Student: The target is a bacterial methyl-accepting chemotaxis protein: MHAVEALNQQAEKVEEIISLVSDIAEQTNLLTLNASIEAARAGEHGKGFAVVADEVRKLADESSKAVQGVRDLIQNIQSEVGNVVSNIESQVKAASDDLPKRRKQAKCLQLWKVLFK

The starting minibinder is: SDEEDDEEAAEEAAEIAAEARDELREDFERAEESDDPILDAIEIAIKGIRRAQEIFRRAVERFGFDGEELLRAEENSGVRVRILERALEALRS

Structure prediction before any mutation:
């Protein structure tokens, strides 16, 4: 039980970091987009700045896309951990023998270590 | 001329940003094979955002756009990036 709870807590902490990275990347993207629009309104004076702002926007966008891929993986892992916890809770309620539950906990922990190692 | 100098500066800054994107892409490819690919990918993403913000700030200063809102928003975003870096460091320990 404690090992599964620790894995779930770590996945939640990673998810919180990913969410904040995604938020900041989106804010950077919007800021540079707004800057590109303002530069375009400046005409010839703003052409150089508009090009730079657009390239910076693309850089932030690359970071956002990569983080979304990691988010999808973490969400899949959280779902699998949640399924294991639900199965353990159901088995504790119904069973007089705890051996199968301990094996499932060990397998879940091993899978987590392989995926995060 | 001042216009030619500004165009050269813009091309150089845009090239720096494009090179940073290429470096970021290569870093993500290495992270997939690393010992800790998820945390490494997160660190690389934070680095990319920091690079984007640094390039953007220099461009605002270089091209003379007097946007207090642009600079204030960039400063606030930079504080959040530093908080993220500390959070990641704690998670790795």

Tutor: Every structure and binding outcome here is computed, and none rests on a measurement.

Student: What does A14R+R80I do to the binder?

Tutor: Predicted binding is about the same, so the starting sequence remains the working design. Binder R14 rests against target V51 and E55, which alanine only grazed. I80 still packs on target I24 but cannot make arginine's hydrogen bond to Q27. That bond may be dispensable, or the edits may offset each other.

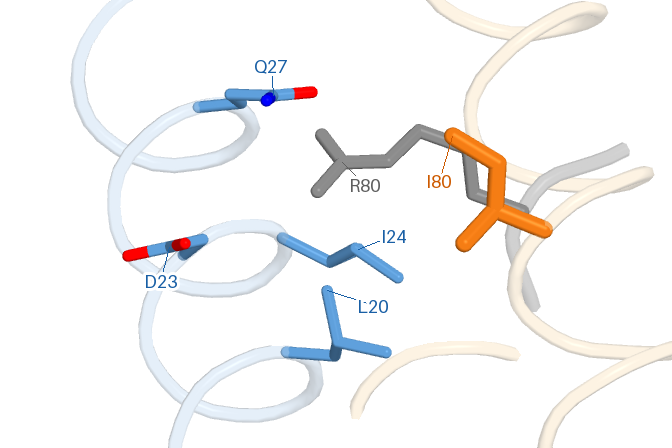
R80I near target I24 and Q27, with the old side chain gray, the new one orange and target residues blue. Throughout, dashed lines are the polar contacts of just the one model drawn; the text follows the consensus of the predictions, so the two can differ.

Student: How about A18K+I49W+I55M+A59E?

Tutor: It scores far below the working design, with no reliable bound structure to inspect. Beforehand, binder I49 sits against target V21, A25 and S63, I55 against V56, and A59 against F49 and V52. Tryptophan may crowd the first site, and glutamate may put a charge on a greasy surface, but their effects can't be separated.

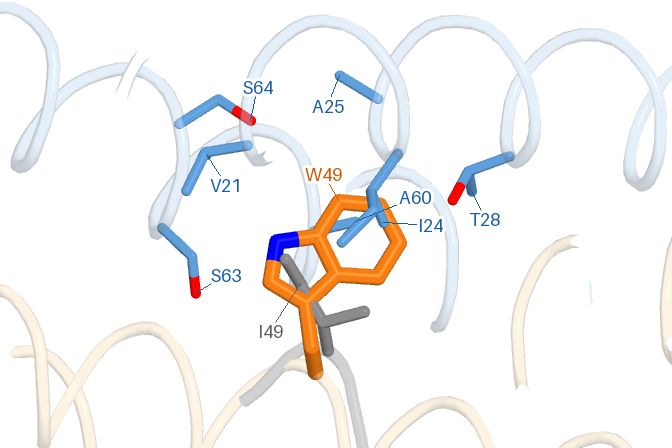
I49W with target V21, A25 and S63.

Student: And A17L+D35Y+I46M+A73M?

Tutor: Predicted binding is much weaker, and the complex cannot be modelled with confidence. Binder A17 lies against target E55, I46 against V21 and A73 against L31, while loop residue D35 hardly reaches the target. Larger side chains at the alanine sites might push the helices apart, though that is conjecture.

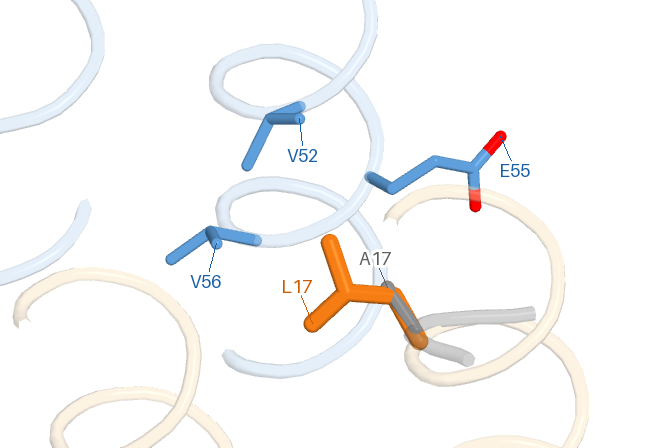
A17L beside target V52, E55 and V56.

Student: What happens with A18R+L70R?

Tutor: This mutant is expected to be a much stronger binder, and it becomes the working design. Both old residues only brushed the target. Now R18, on the binder's first helix, forms a salt bridge with target E55, and R70, on the third, forms one with E38 while leaning on N34. Binder A59 loses touch with target V52. Long, positive side chains reaching acidic partners plausibly explain the gain, though neither edit is tested alone.

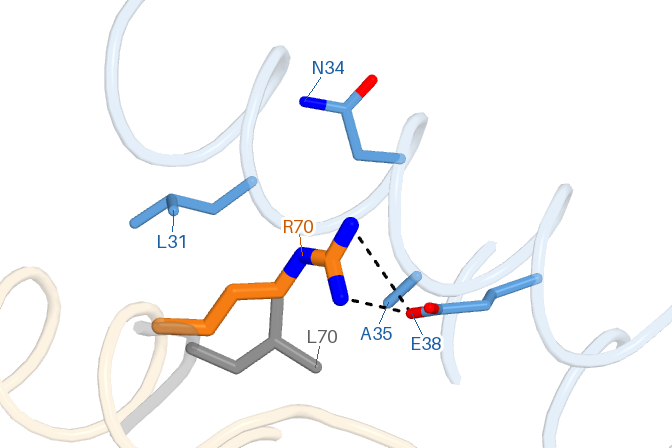
L70R with target L31, N34, A35 and E38.

Student: What about A14E+R18E+A59L+L88T?

Tutor: These edits are predicted to destabilize the complex severely, leaving no trustworthy structure. Binder R18 was paired with target E55, so glutamates at 14 and 18 probably replace attraction with repulsion. Leucine also adds bulk where binder A59 meets target F49. Binder L88 had little contact to lose.

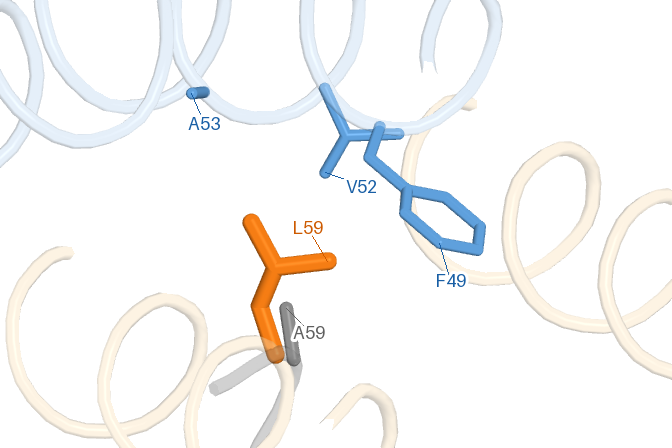
A59L near target F49, V52 and A53.

Student: How does A59F+F65I fare?

Tutor: It scores far below the working design and yields no dependable binding mode. Binder F65, in the loop after the second helix, covers target A42, H45, G46 and F49, and binder A59 also touches F49. Moving the ring from 65 to 59 could uncover one spot while crowding the other.

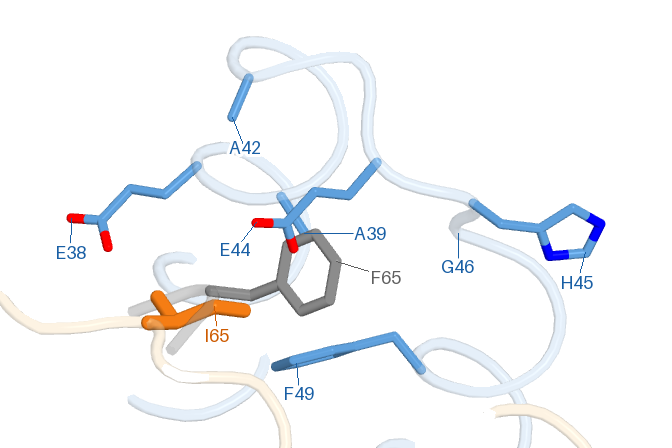
F65I with target A42, H45, G46 and F49.

Student: And I38W+I46S+F63L+L84Y?

Tutor: Expect much weaker binding; the model cannot place this mutant convincingly. All the replaced residues make hydrophobic contacts: binder I38 with target V70, L73, I74 and L115, I46 with V21, F63 with F49, and L84 with I17, L20, V21 and I24. Enlarging some and shrinking others probably spoils the fit.

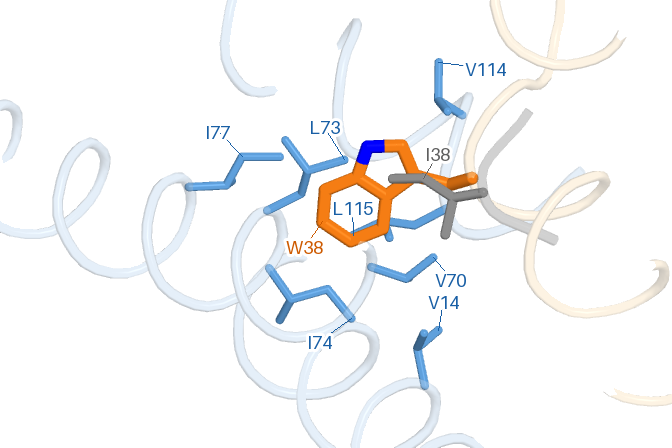
I38W among target V70, L73, I74 and L115.

Student: What comes of F65L+S77I?

Tutor: The pair is expected to hurt binding badly. Binder L65 keeps target F49 but lets go of A42, H45 and G46. Binder I77 touches target Q27 without serine's hydrogen bond. A new hydrogen bond from binder D36 to the backbone of target K117 apparently cannot compensate. Either loss could matter.

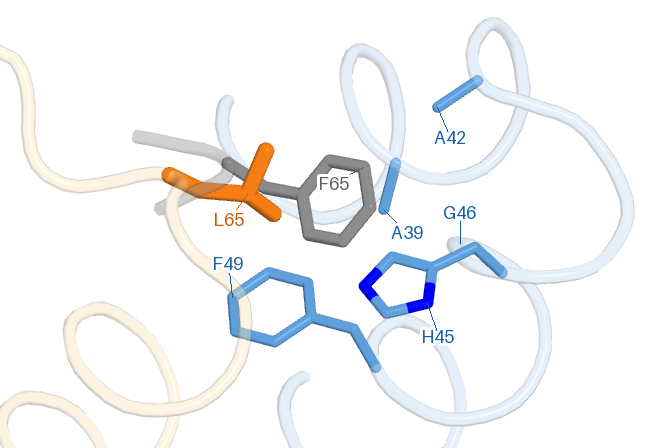
F65L near target A42, H45, G46 and F49.

Student: What does E7R+V60M+A73Q+R80L give?

Tutor: Predicted binding is stronger, and all these edits enter the working design. Binder M60, Q73 and L80 keep their predecessors' partners, target F49, L31 and I24 respectively, although L80 gives up the hydrogen bond to Q27. Position 7 has no lasting contact before or after. Binder A59 regains target V52, and F65 shifts from target A42 to A39. Better hydrophobic packing is possible, but the contacts don't clearly explain the gain.

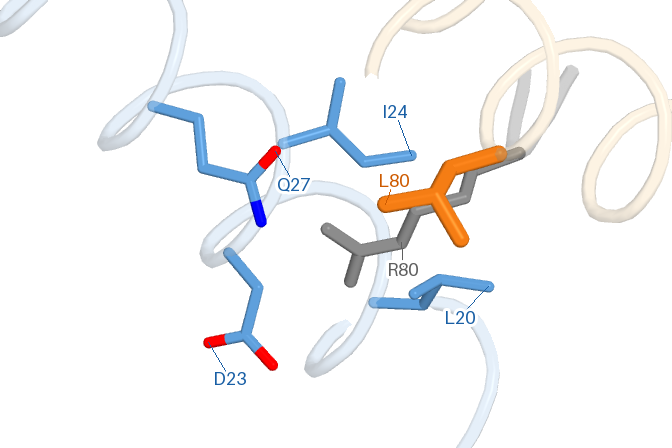
R80L with target L20, D23, I24 and Q27.

Student: How about F65L+L91A?

Tutor: This mutant is expected to be a far weaker binder. L65 again holds only target F49, losing A39 and G46, while A91 drops target K13 and V14 and just skims I17. Binder D6 gains a hydrogen bond to target H45, but packing on target A35, V52 and L59 goes. Both F65L mutants fare poorly, suggesting that the broad ring matters, although each has a second edit.

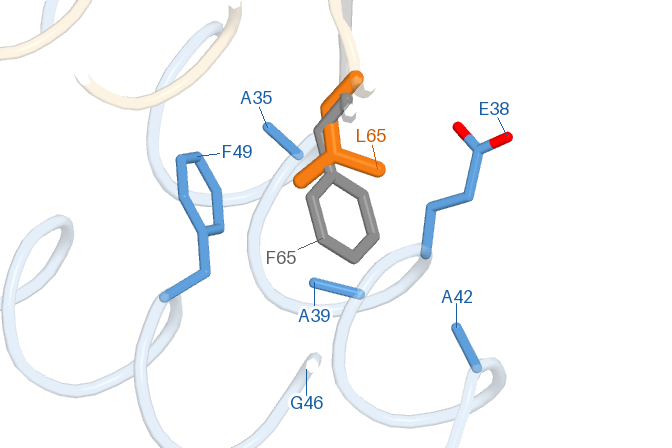
F65L beside target A39, G46 and F49.

Student: And L39A+F56I+V81P+A87F?

Tutor: Predicted binding falls sharply. Binder F56 reached target L31 and T32; isoleucine loses those, keeping A35, F49 and V56 and adding A53. Binder P81 leaves target I24, and proline may distort the third helix. F87 still meets target I17, and L39 was marginal anyway. Packing rearranges elsewhere too, so F56I and V81P are only suspects.

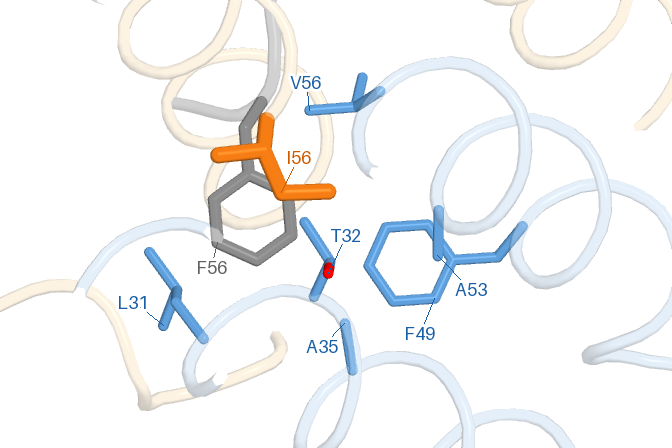
F56I with target L31, T32, A35, F49, A53 and V56.

Student: What about F28M+L91E?

Tutor: It scores level with the working design, which stays unchanged. Binder M28 touches target A66 as phenylalanine did. E91 keeps target K13 and trades V14 for I17, while binder L24 slips off target S63. These outlying positions seem to accept other long side chains, perhaps because glutamate's carbons can still pack.

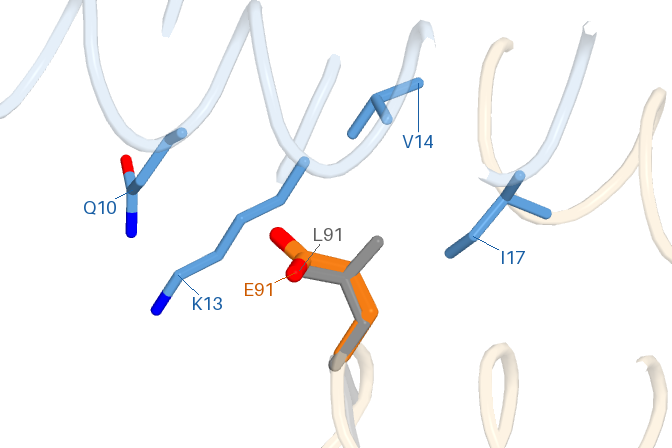
L91E near target K13, V14 and I17.

Student: How does R18Q+L24I+F28H+M60I compare?

Tutor: Predicted binding is weaker. Neutral binder Q18 loses the salt bridge to target E55, and I24 loses leucine's packing on target E62 and S63. Binder H28 and I60 retain target A66 and F49, respectively. The missing bridge fits a useful role for R18, but the lost packing could also be responsible.

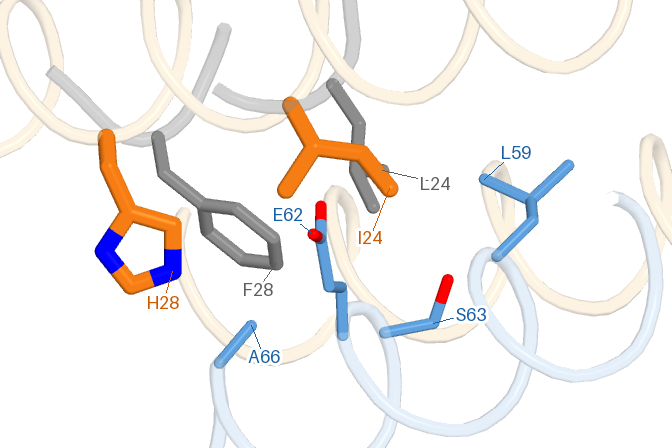
L24I and F28H with target L59, E62, S63 and A66.

Student: And L39Q+I42L+A52D+F56Y?

Tutor: That set is expected to hurt greatly, and no credible complex emerges. Binder A52 lies against target L59, where aspartate would probably bury a charge. Tyrosine adds a hydroxyl to binder F56's largely nonpolar site, and I42L reshapes the side chain meeting target I18. Binder L39 scarcely participated.

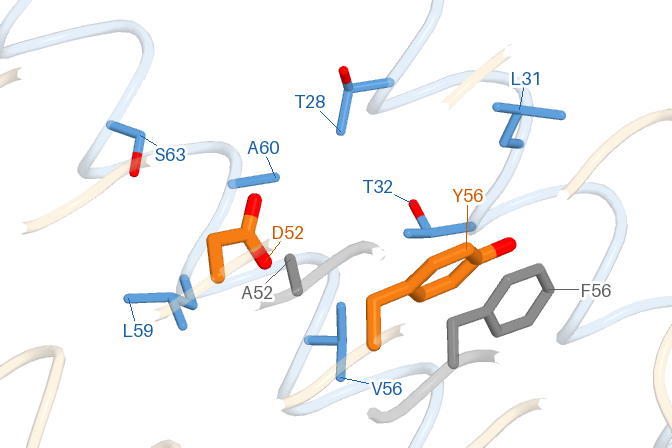
F56Y and A52D near target L31, T32, V56 and L59.

Student: What happens with A10V+R21Y+R70N+L91E?

Tutor: It is predicted to destabilize the complex substantially. Binder R21 formed salt bridges with target E55 and E62, despite the like charge of nearby K58. Tyrosine preserves the packing but offers only a hydrogen bond to E62. Binder N70 likewise reduces the bridge with target E38 to a hydrogen bond. V10 still touches target G48, and L91E was tolerated earlier, so the lost charges are the likeliest cause.

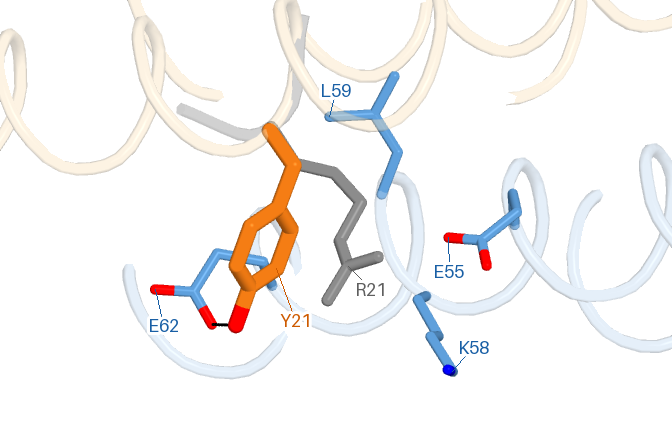
R21Y with target E55, K58, L59 and E62.

Student: How about I49H+M60Y?

Tutor: The mutant scores far below the working design, and its placement is unreliable. Histidine puts a polar ring where binder I49 fits against target V21, A25 and S63. Tyrosine is also bulkier than binder M60, which packs on target F49. Either could disturb the fit.

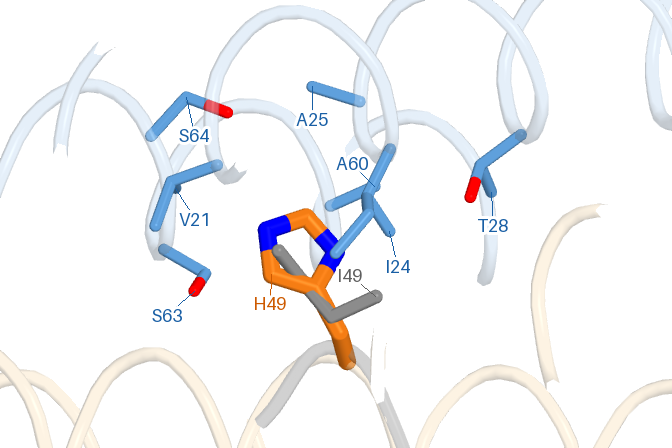
I49H near target V21, A25 and S63.

Student: And I49S+A52K?

Tutor: Predicted binding is much weaker, again without a convincing structure. Serine would leave binder I49's space underfilled, while lysine brings length and charge to binder A52's spot against target L59. Tryptophan, histidine and serine at 49 all appear in poor mutants, which hints that isoleucine's size and greasiness both count, though none comes alone.

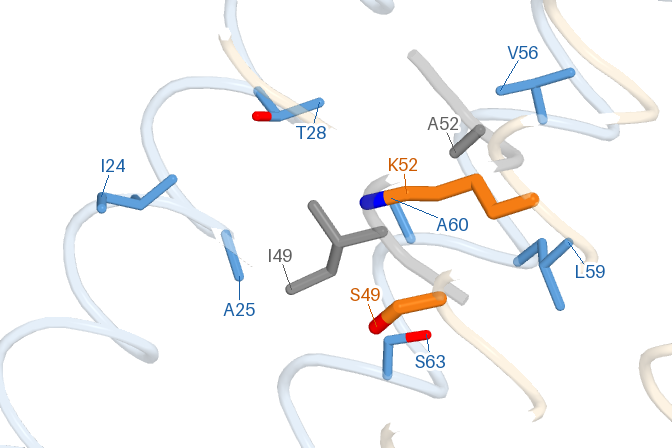
A52K and I49S with target A25, V56, L59 and S63.

Student: What does R25D+L39Y+A52R+R70K do?

Tutor: It is expected to be a far weaker binder, with no well-defined complex. R25D turns the binder's salt bridge with target E62 into probable repulsion, and A52R again places a large, charged group by target L59. Binder K70 could in principle still pair with target E38, and the effect of tyrosine at the marginal position 39 is unknown.

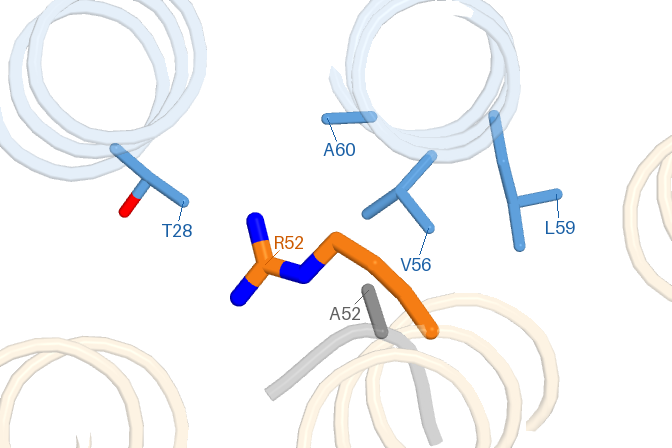
A52R beside target T28, V56, L59 and A60.

Student: What about R21N+R51F+S77T+L91N?

Tutor: Predicted binding drops steeply, and the docking is too uncertain to read. Asparagine lacks the charge and reach with which binder R21 engaged target E55 and E62. The other edits alter binder R51 against target L59, L91 against K13 and V14, and the barely involved S77. Losing R21 is a plausible cause, as with R21Y, but remains unproven.

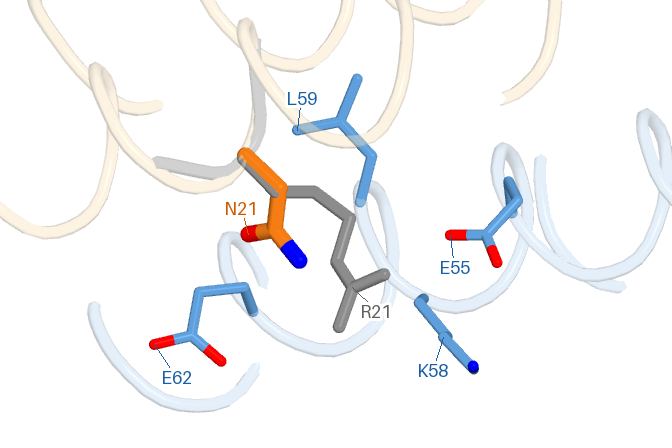
R21N with target E55, K58, L59 and E62.

Student: Which design comes out best overall?

Tutor: The one carrying E7R+A18R+V60M+L70R+A73Q+R80L, which has a confidently modelled interface and is predicted to bind far more strongly than the start.

Its sequence is: SDEEDDREAAEEAAEIAREARDELREDFERAEESDDPILDAIEIAIKGIRRAQEIFRRAMERFGFDGEERLRQEENSGVLVRILERALEALRS

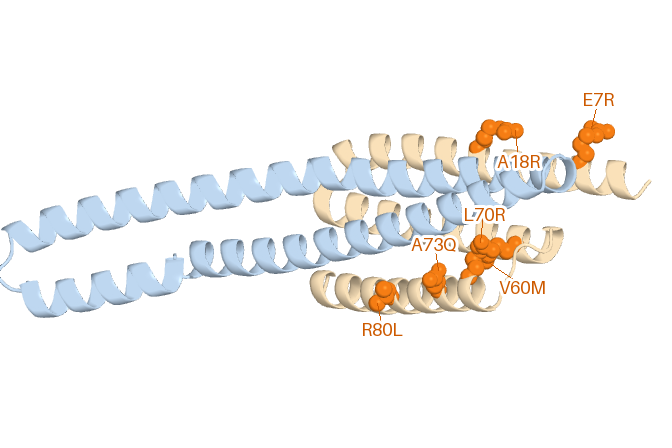
The final complex, with the target pale blue, the binder pale orange and side chains that differ from the start as orange spheres.

Student: So what does this target want from a binder?

Tutor: The predictions favor a closely fitted hydrophobic center flanked by positive charges. Arginines at binder 18, 21 and 25 meet target E55 and E62, and another at 70 meets E38. Adding R18 and R70 together gives the largest predicted gain.

In the center, they favor isoleucine at binder 49 against target V21 and A25, phenylalanine at 56 against L31 and V56, and phenylalanine at 65 over G46 and F49. Small alanines seem to suit binder 52 and 59. Aliphatic residues at binder 38, 42, 80, 81 and 84 cover the hydrophobic faces of the target's helices, while 28 and 91 allow some variation.

They argue against acidic residues facing the target's glutamates, removing the bridging arginines, bulk or charge at binder 49, 52 and 59, and trimming the rings at 56 and 65. Since every mutant combines edits, each single-position preference remains an inference.